A tyrosine on one helix of the target, a bacterial DUF5615 domain-containing protein, was the landmark of this site. Two arginines and a histidine shared its helix, and a nearby strand carried a phenylalanine.

Target: MLALYLDEDSMDQSLVAALRARGVDVITATEAGMLGRSDSEQLDYATGQGRMLYTFNRGDFYRLHTQYLTEGKSHRGIILAPQQRYSIGEQLRQILDLISVKTIEQMENNVEFIKG

Starting minibinder, 72 residues: SLLEELKELYEKAKKYGVDERFQKSAENFIEIAKEYEKTDDEEEKEFLKEHIKLFIEALKKEIEKAKKKQEQ

Modelled complex:
């Protein structure tokens, strides 16, 4: 099953608890000791842990993805979510749908977005 | 259209043997471009357009590099 890393802005405690209750392997920026780290540091940390990165910071991570491709660097996948008007239940459902249809191979070096 | 341009570039990336990570990302961006065409929110549409164009420019550069390698 795909494992997740949630950055500082996306690590809502209710979402984390709901994901874990559904058996999803989740770590947060707080738990990883990554608070205040740069986007690339967090992506490299998640990659080294074998985890996809889940973030509300879509623009910066979209650009970082393209930069990694150009530099020949790898990552384990990035999930881009809009920060607006999504209940925890809706976020949970969309995350679960994504990880149910995507393989580890499909997510490596790719971006996926959660849509409103 | 951005979608048609991406499809053409994807075929060229395959033809010239561009790095597999770029080819895989191009497939992904084709799906993102399909979403761009369905999006009615102007702010979201502009966001997607900007990032699709960023990727297109990077892919064009990679295709050019791969073409020059084959010609040597």
């Amino acid at each position: 099953m795909l494992a997740l890393y949630l950055d500082e802005d996306s690590m809502d405690q209710s979402l984390v608890a709901a994901l874990r209750a559904r058996g999803v392997d989740v770590i947060t920026a707080t738990e990883a000791g990554m608070l205040g780290r740069s986007d690339s540091e967090q992506l490299d940390y998640a990659t080294g842990q074998g985890r996809m990165l889940y973030t509300f910071n879509r623009g910066d991570f979209y650009r970082l993805h393209t930069q990694y491709l150009t530099e020949g660097k790898s990552h384990r996948g990035i999930i881009l979510a809009p920060q607006q008007r999504y209940s925890i239940g809706e976020q949970l459902r969309q995350i679960l749908d994504l990880i149910s249809v995507k393989t580890i191979e499909q997510m490596e070096n790719n971006v996926e977005f959660i849509k409103g | 259209s951005l979608l048609e341009e991406l499809k053409e570039l994807y075929e060229k990336a395959k033809k010239y043997g561009v790095d597999e990570r770029f080819q895989k990302s191009a497939e992904n961006f084709i799906e993102i471009a399909k979403e761009y065409e369905k999006t009615d929110d102007e702010e979201e549409k502009e966001f997607l357009k900007e990032h699709i164009k960023l990727f297109i420019e990077a892919l064009k550069k990679e295709i050019e590099k791969a073409k020059k390698k084959q010609e040597q």

The binder's second and third helices lay against that tyrosine, Y62, and its surroundings. All structures and binding outcomes here were computed, not measured. Mutations always refer to the binder, and each candidate was built on the incumbent, the best design up to then.

## Candidate 1: F22M, A58G

Binder F22, on helix 2, rested on target L69 and T70, while A58, on helix 3, grazed target T66 and T70. With F22M and A58G, predicted binding deteriorated sharply from the start. No reliable pose emerged, so contacts could not explain the loss.

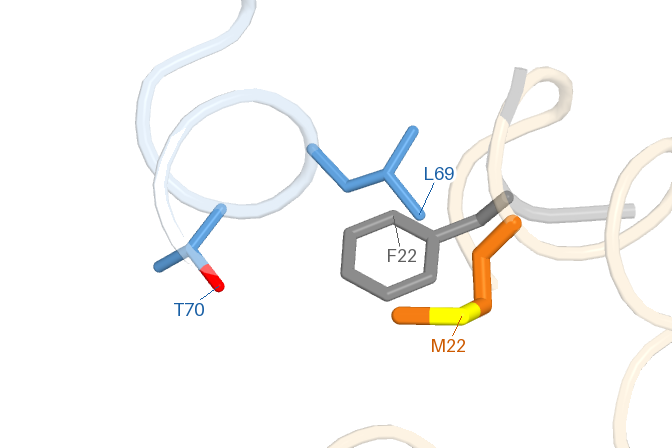
F22M, with the old side chain gray, the new one orange, and target L69 and T70 blue. Dashes in these pictures mark polar contacts in a single prediction; a bond that most other predictions lack is treated as absent in the text.

## Candidate 2: F29Y, E50D

Binder F29, on helix 2, lay against target Y62, and E50, on helix 3, brushed target R63. So, F29Y with E50D versus the incumbent: the variant bound tighter in the model and was carried forward. Y29 met target H65, while D50 grazed target Y62 and binder L54 gained contact with it. The added hydroxyl may have suited the polar histidine, though neither mutation was tested alone.

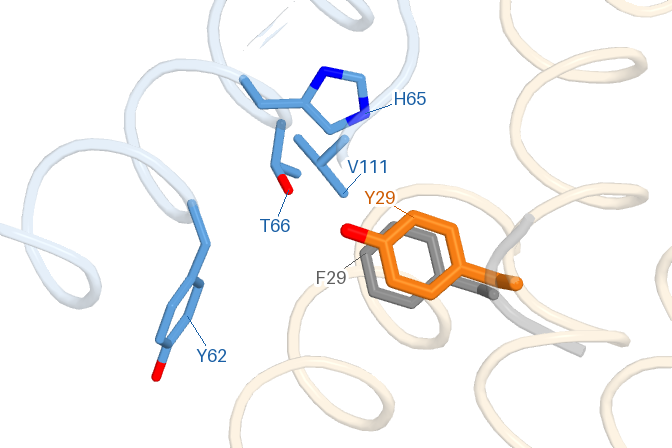
F29Y among target Y62, H65, T66 and V111.

## Candidate 3: R21E, E62A

Binder R21 reached from helix 2 to the target's loops, hydrogen-bonding to S74 and the G72 backbone and touching N109. Binder E62 skimmed target T70. Once R21E and E62A were made, predicted recognition deteriorated. E21 bonded only to target N109, and A62 had no steady partner. Losing arginine's long, hydrogen-donating side chain was a plausible cause.

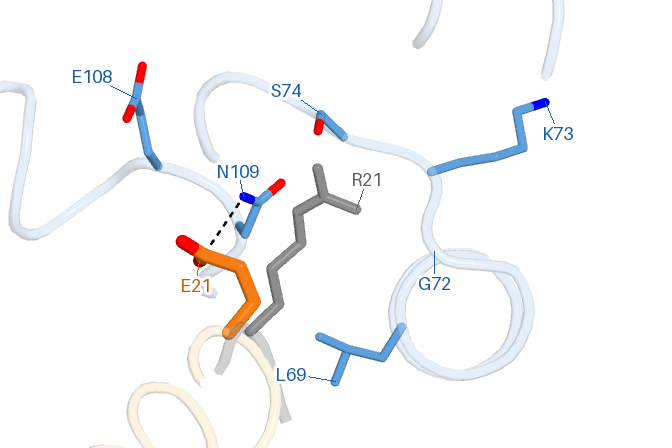
R21E near target G72, S74 and N109.

## Candidate 4: R21T, F22L

R21T replaced the same arginine, and F22L the ring lying on target L69 and T70. The variant showed poorer predicted binding. T21 touched only target N109, L22 only target L69, and binder S25 lost its hydrogen bond to target H65. Either mutation could have been responsible.

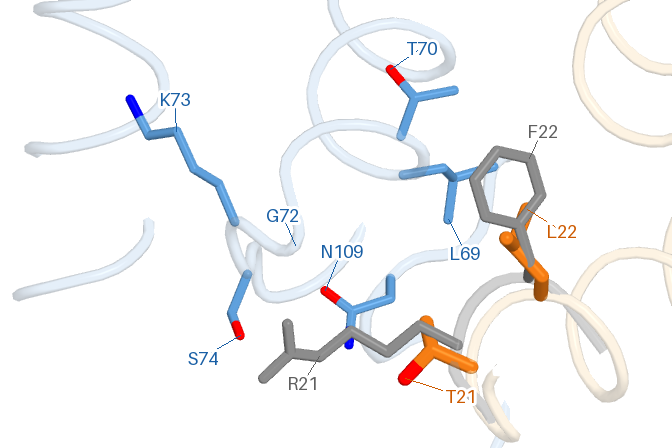
R21T and F22L beside target L69, T70, S74 and N109.

## Candidate 5: R21M, K24Q

R21M came with K24Q, at a lysine that hydrogen-bonded to the backbone of target E105 and E108. According to the prediction, the variant bound worse than the incumbent. M21 lay against target L69, S74 and N109, and Q24 just reached target N110. Nonpolar contact apparently could not repay the hydrogen bonds lost at both positions.

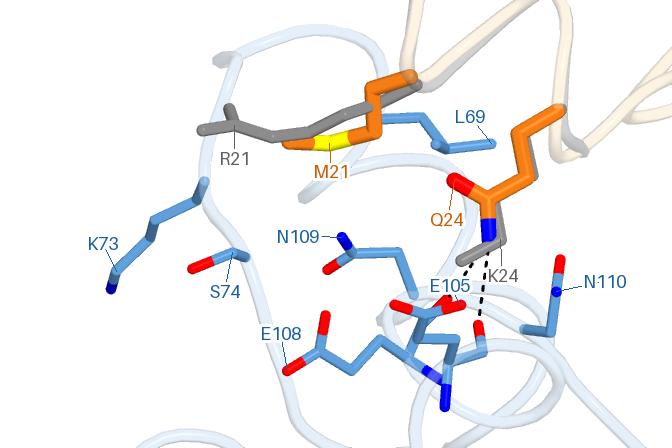
R21M and K24Q with target S74, E105, E108 and N109.

## Candidate 6: A58G, E62N

Binder A58 and E62 both lightly touched target T70, and A58 also target T66. With A58G and E62N, modelled binding deteriorated. G58 grazed only target T66, N62 still grazed target T70, and binder F22 lost that threonine. Glycine may have loosened the helix.

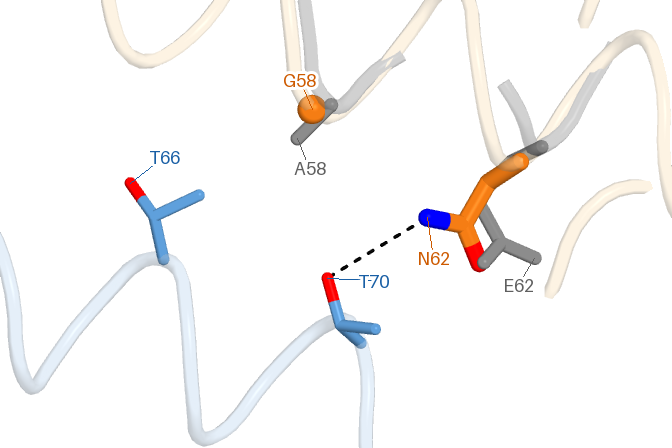
A58G and E62N opposite target T66 and T70.

## Candidate 7: Y29K, A58S

Binder Y29 leaned on target H65, and A58 bordered the target's two threonines. So, Y29K with A58S versus the incumbent: predicted binding was weaker. K29 touched target Y62 and hydrogen-bonded to H65, and S58 grazed target T66. However, binder F47 lost target Y62 and binder L54 lost target R63 and T66, perhaps outweighing the new bonds.

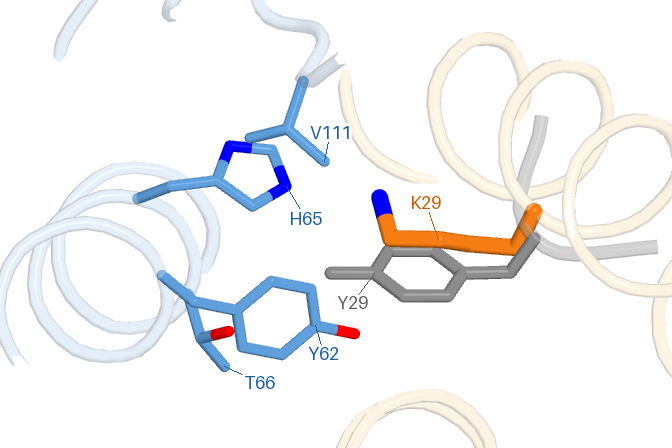
Y29K beside target Y62 and H65.

## Candidate 8: F22L

F22L alone replaced the ring spanning target L69 and T70. When it was made, computed recognition declined. L22 kept only target L69. Binder R21 gained a bond to the target K73 backbone, but the bond from binder S25 to target H65 vanished again, possibly the costlier change.

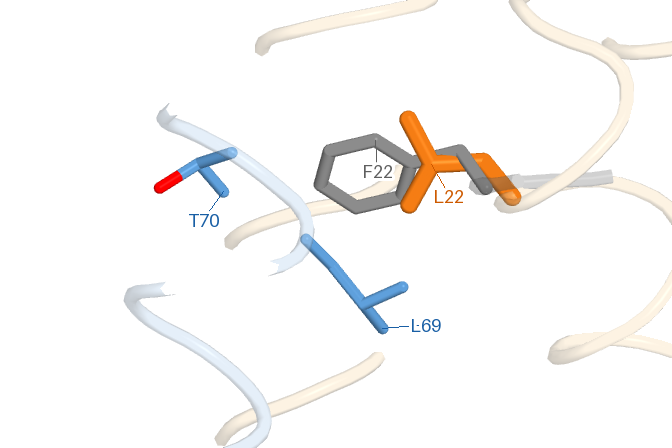
F22L against target L69 and T70.

## Candidate 9: L48M, A58D

On helix 3, binder L48 contacted target F113, and A58 skimmed target T66 and T70. The L48M and A58D variant showed much poorer predicted binding. D58 touched target T66, hydrogen-bonded to Y62 and formed a salt bridge with R63. Yet M48 scarcely reached target F113, and binder R21, F22 and Y29 each lost a contact. Accommodating the new charge may have displaced the interface.

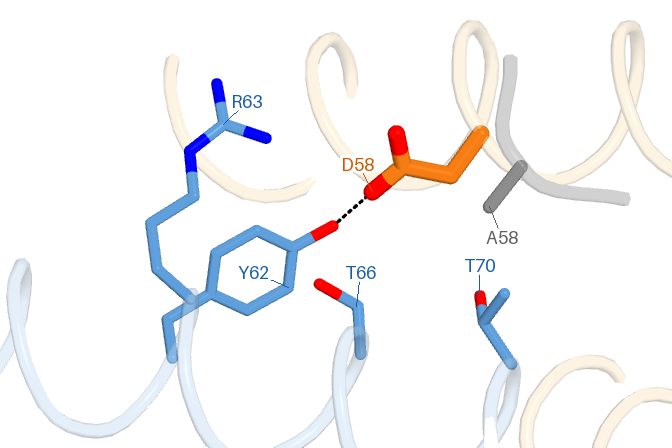
A58D with target Y62, R63 and T66.

## Candidate 10: E46Q, L54H

On helix 3, binder E46 had no steady partner, whereas L54 sat against target Y62, R63 and T66. According to the prediction, the E46Q and L54H variant bound far better, and it became the incumbent. H54 kept the same neighbours, Q46 remained free, and binder E44 gained target R85. A polar ring might suit this partly polar patch, but the contacts hardly explained so large a gain or separated the mutations.

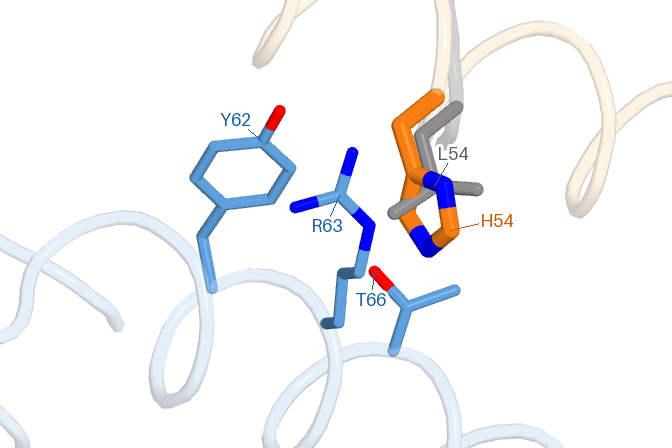
L54H against target Y62, R63 and T66.

## Candidate 11: Y29S

Y29S removed the binder ring resting on target H65. Relative to the incumbent, predicted binding deteriorated. S29 hydrogen-bonded to target Y62, but binder F47 and H54 both lost their hold on that tyrosine. A small hydroxyl-bearing residue seemed a poor substitute for aromatic bulk.

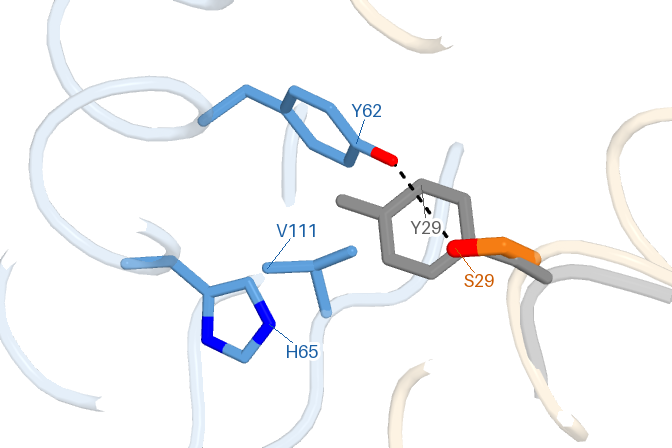
Y29S near target Y62, H65 and V111.

## Candidate 12: I32S, D50F

Binder I32, on helix 2, pressed on target F113, and D50 brushed target Y62. So, I32S with D50F versus the incumbent: modelled binding was far weaker. S32 hydrogen-bonded to target Y62 instead, and F50 found no lasting partner. Losing a branched hydrocarbon against the target's phenylalanine was the likelier cause, though it was not isolated.

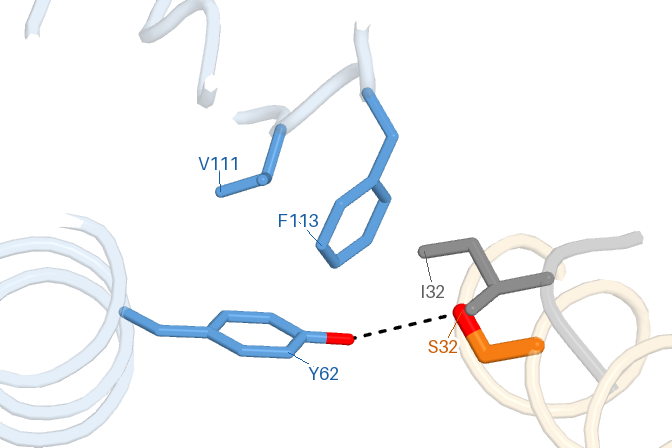
I32S beside target Y62, V111 and F113.

## Candidate 13: F47Y, H54I

On helix 3, binder F47 lay on target R58 and Y62, and H54 on target Y62, R63 and T66. Once F47Y and H54I were made, predicted recognition worsened. Y47 kept both partners, while I54 lost target R63. This fitted a preference for histidine, although the extra hydroxyl on Y47 could also have hurt.

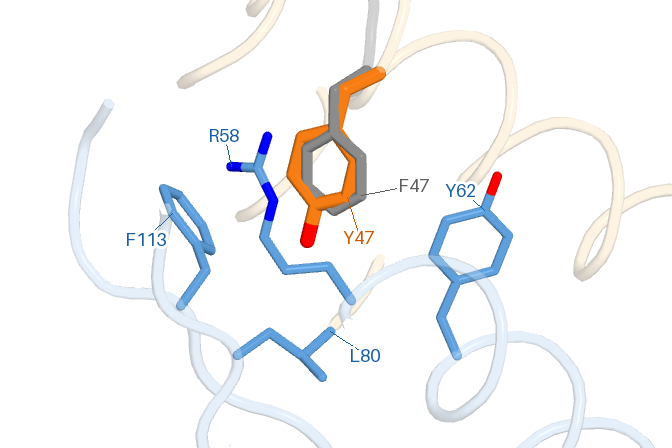
F47Y with target R58, Y62 and F113.

## Candidate 14: H51A

Binder H51, on helix 3, touched target Y62. The H51A variant showed better predicted binding and became the incumbent. A51 contacted both Y62 and F113 of the target, and binder Y29 moved from target H65 to V111 and F113. The smaller side chain probably let the nonpolar surfaces fit more closely.

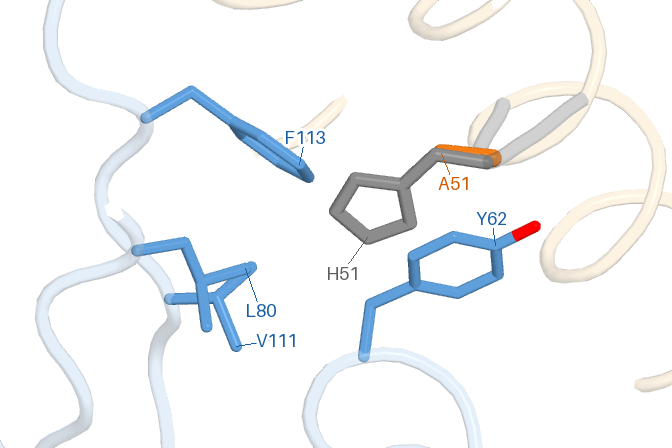
H51A among target Y62, V111 and F113.

## Candidate 15: R21N, A51R

Binder R21 held target G72 and S74, and A51 nestled against target Y62 and F113. According to the prediction, the R21N and A51R variant bound far worse. There was no dependable pose to inspect, so lost reach at position 21 and crowding at 51 remained conjectures.

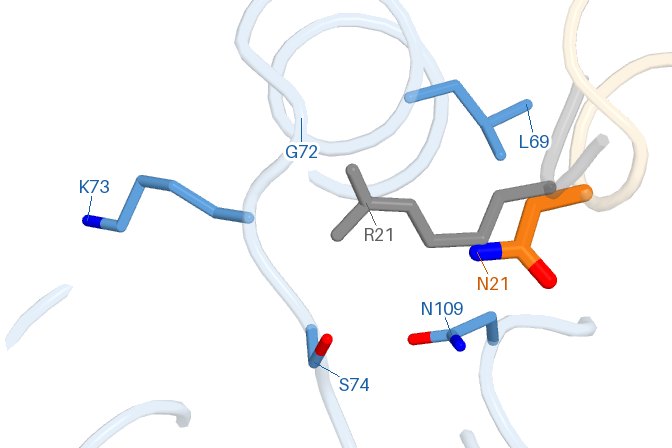
R21N near target G72, S74 and N109.

## Candidate 16: N28M

Binder N28, on helix 2, touched target N110 and hydrogen-bonded to the V111 backbone. With N28M, predicted binding persisted roughly unchanged, and the incumbent stayed. M28 kept target N110 without the bond, suggesting that the bond was dispensable or that methionine's packing offset it.

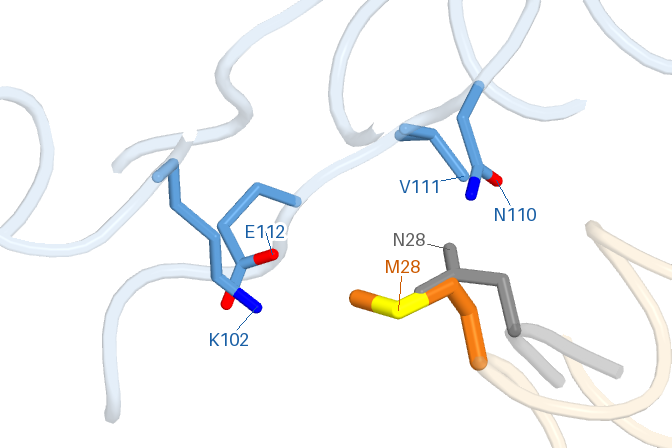
N28M beside target N110, V111 and E112.

## Candidate 17: D50I, E62Y

Binder D50 grazed target Y62, and binder E62 grazed target T70. So, D50I with E62Y versus the incumbent: they bound about equally in the model, and neither mutation was kept. I50 still made only glancing contact, while the binder's new tyrosine settled on target T70. Both positions appeared peripheral.

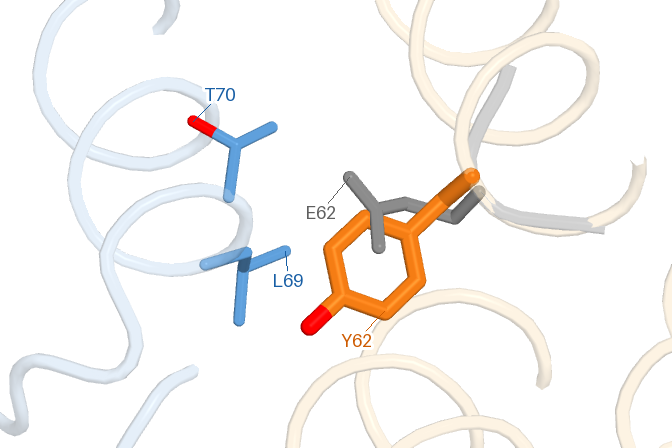
E62Y near target L69 and T70.

## Candidate 18: F22L

By now binder F22 rested only on target L69. When F22L was made in this background, predicted recognition continued about unaltered, and F22 was retained. L22 reached target L69 and T70, and binder S25 kept its bond to target H65. That may explain why a previously harmful mutation was tolerated.

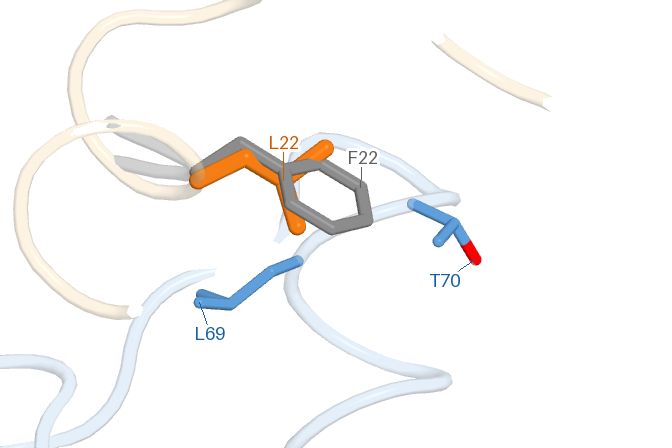
F22L beside target L69 and T70.

## Candidate 19: E44A, A51G

On helix 3, binder E44 formed a salt bridge with target R58 and touched G116, while A51 met target Y62 and F113. The E44A and A51G variant showed poorer predicted binding. A44 merely brushed target R85, and G51 target Y62. The lost charge pair, the lost methyl group or glycine's flexibility could each have contributed.

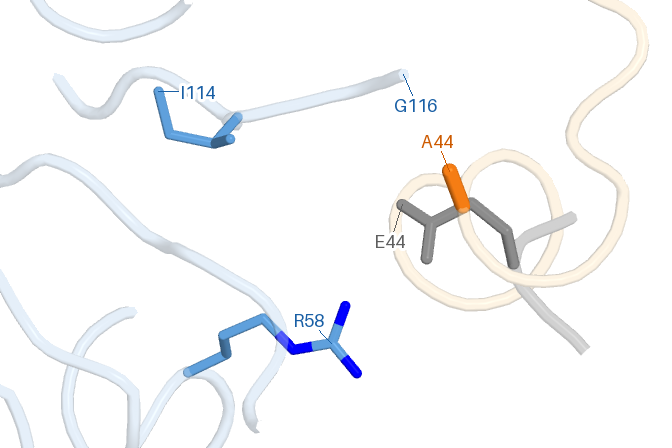
E44A with target R58, I114 and G116.

## What the predictions favored

Candidate 14 was the best design overall, carrying F29Y, E46Q, E50D, H51A and L54H. Its interface was modelled with confidence, and its predicted binding was far better than the start's.

Final sequence: SLLEELKELYEKAKKYGVDERFQKSAENYIEIAKEYEKTDDEEEKQFLKDAIKHFIEALKKEIEKAKKKQEQ

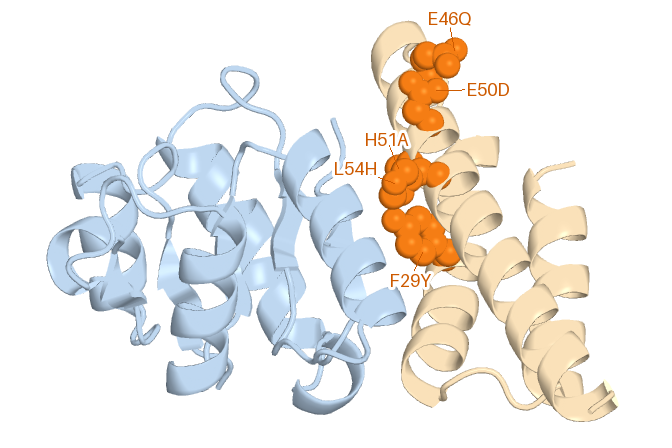
The final complex, with the target pale blue, the binder pale orange and side chains changed from the start as orange spheres.

The predictions favored close packing around target Y62 and F113. The clearest evidence supported an aromatic residue at binder position 29 and a small alanine at 51. Paired mutations also pointed to hydrophobic I32, F47 and L48 on the binder, and to histidine at 54 against target Y62, R63 and T66.

Around that core, the favored designs kept binder R21 bonded to target G72 and S74, binder K24 to the target backbone and binder S25 to target H65, with binder E44 opposite target R58. Binder F22 and F55 covered target L69, and leucine served at 22 only in the final background. Binder positions 28, 50 and 62 tolerated some change.

The models disfavored candidates that replaced binder R21, put serine at 29 or 32, put glycine or arginine at 51, or altered A58, although only Y29S among these was tested alone. New hydrogen bonds and salt bridges did not rescue predicted binding when existing packing was lost.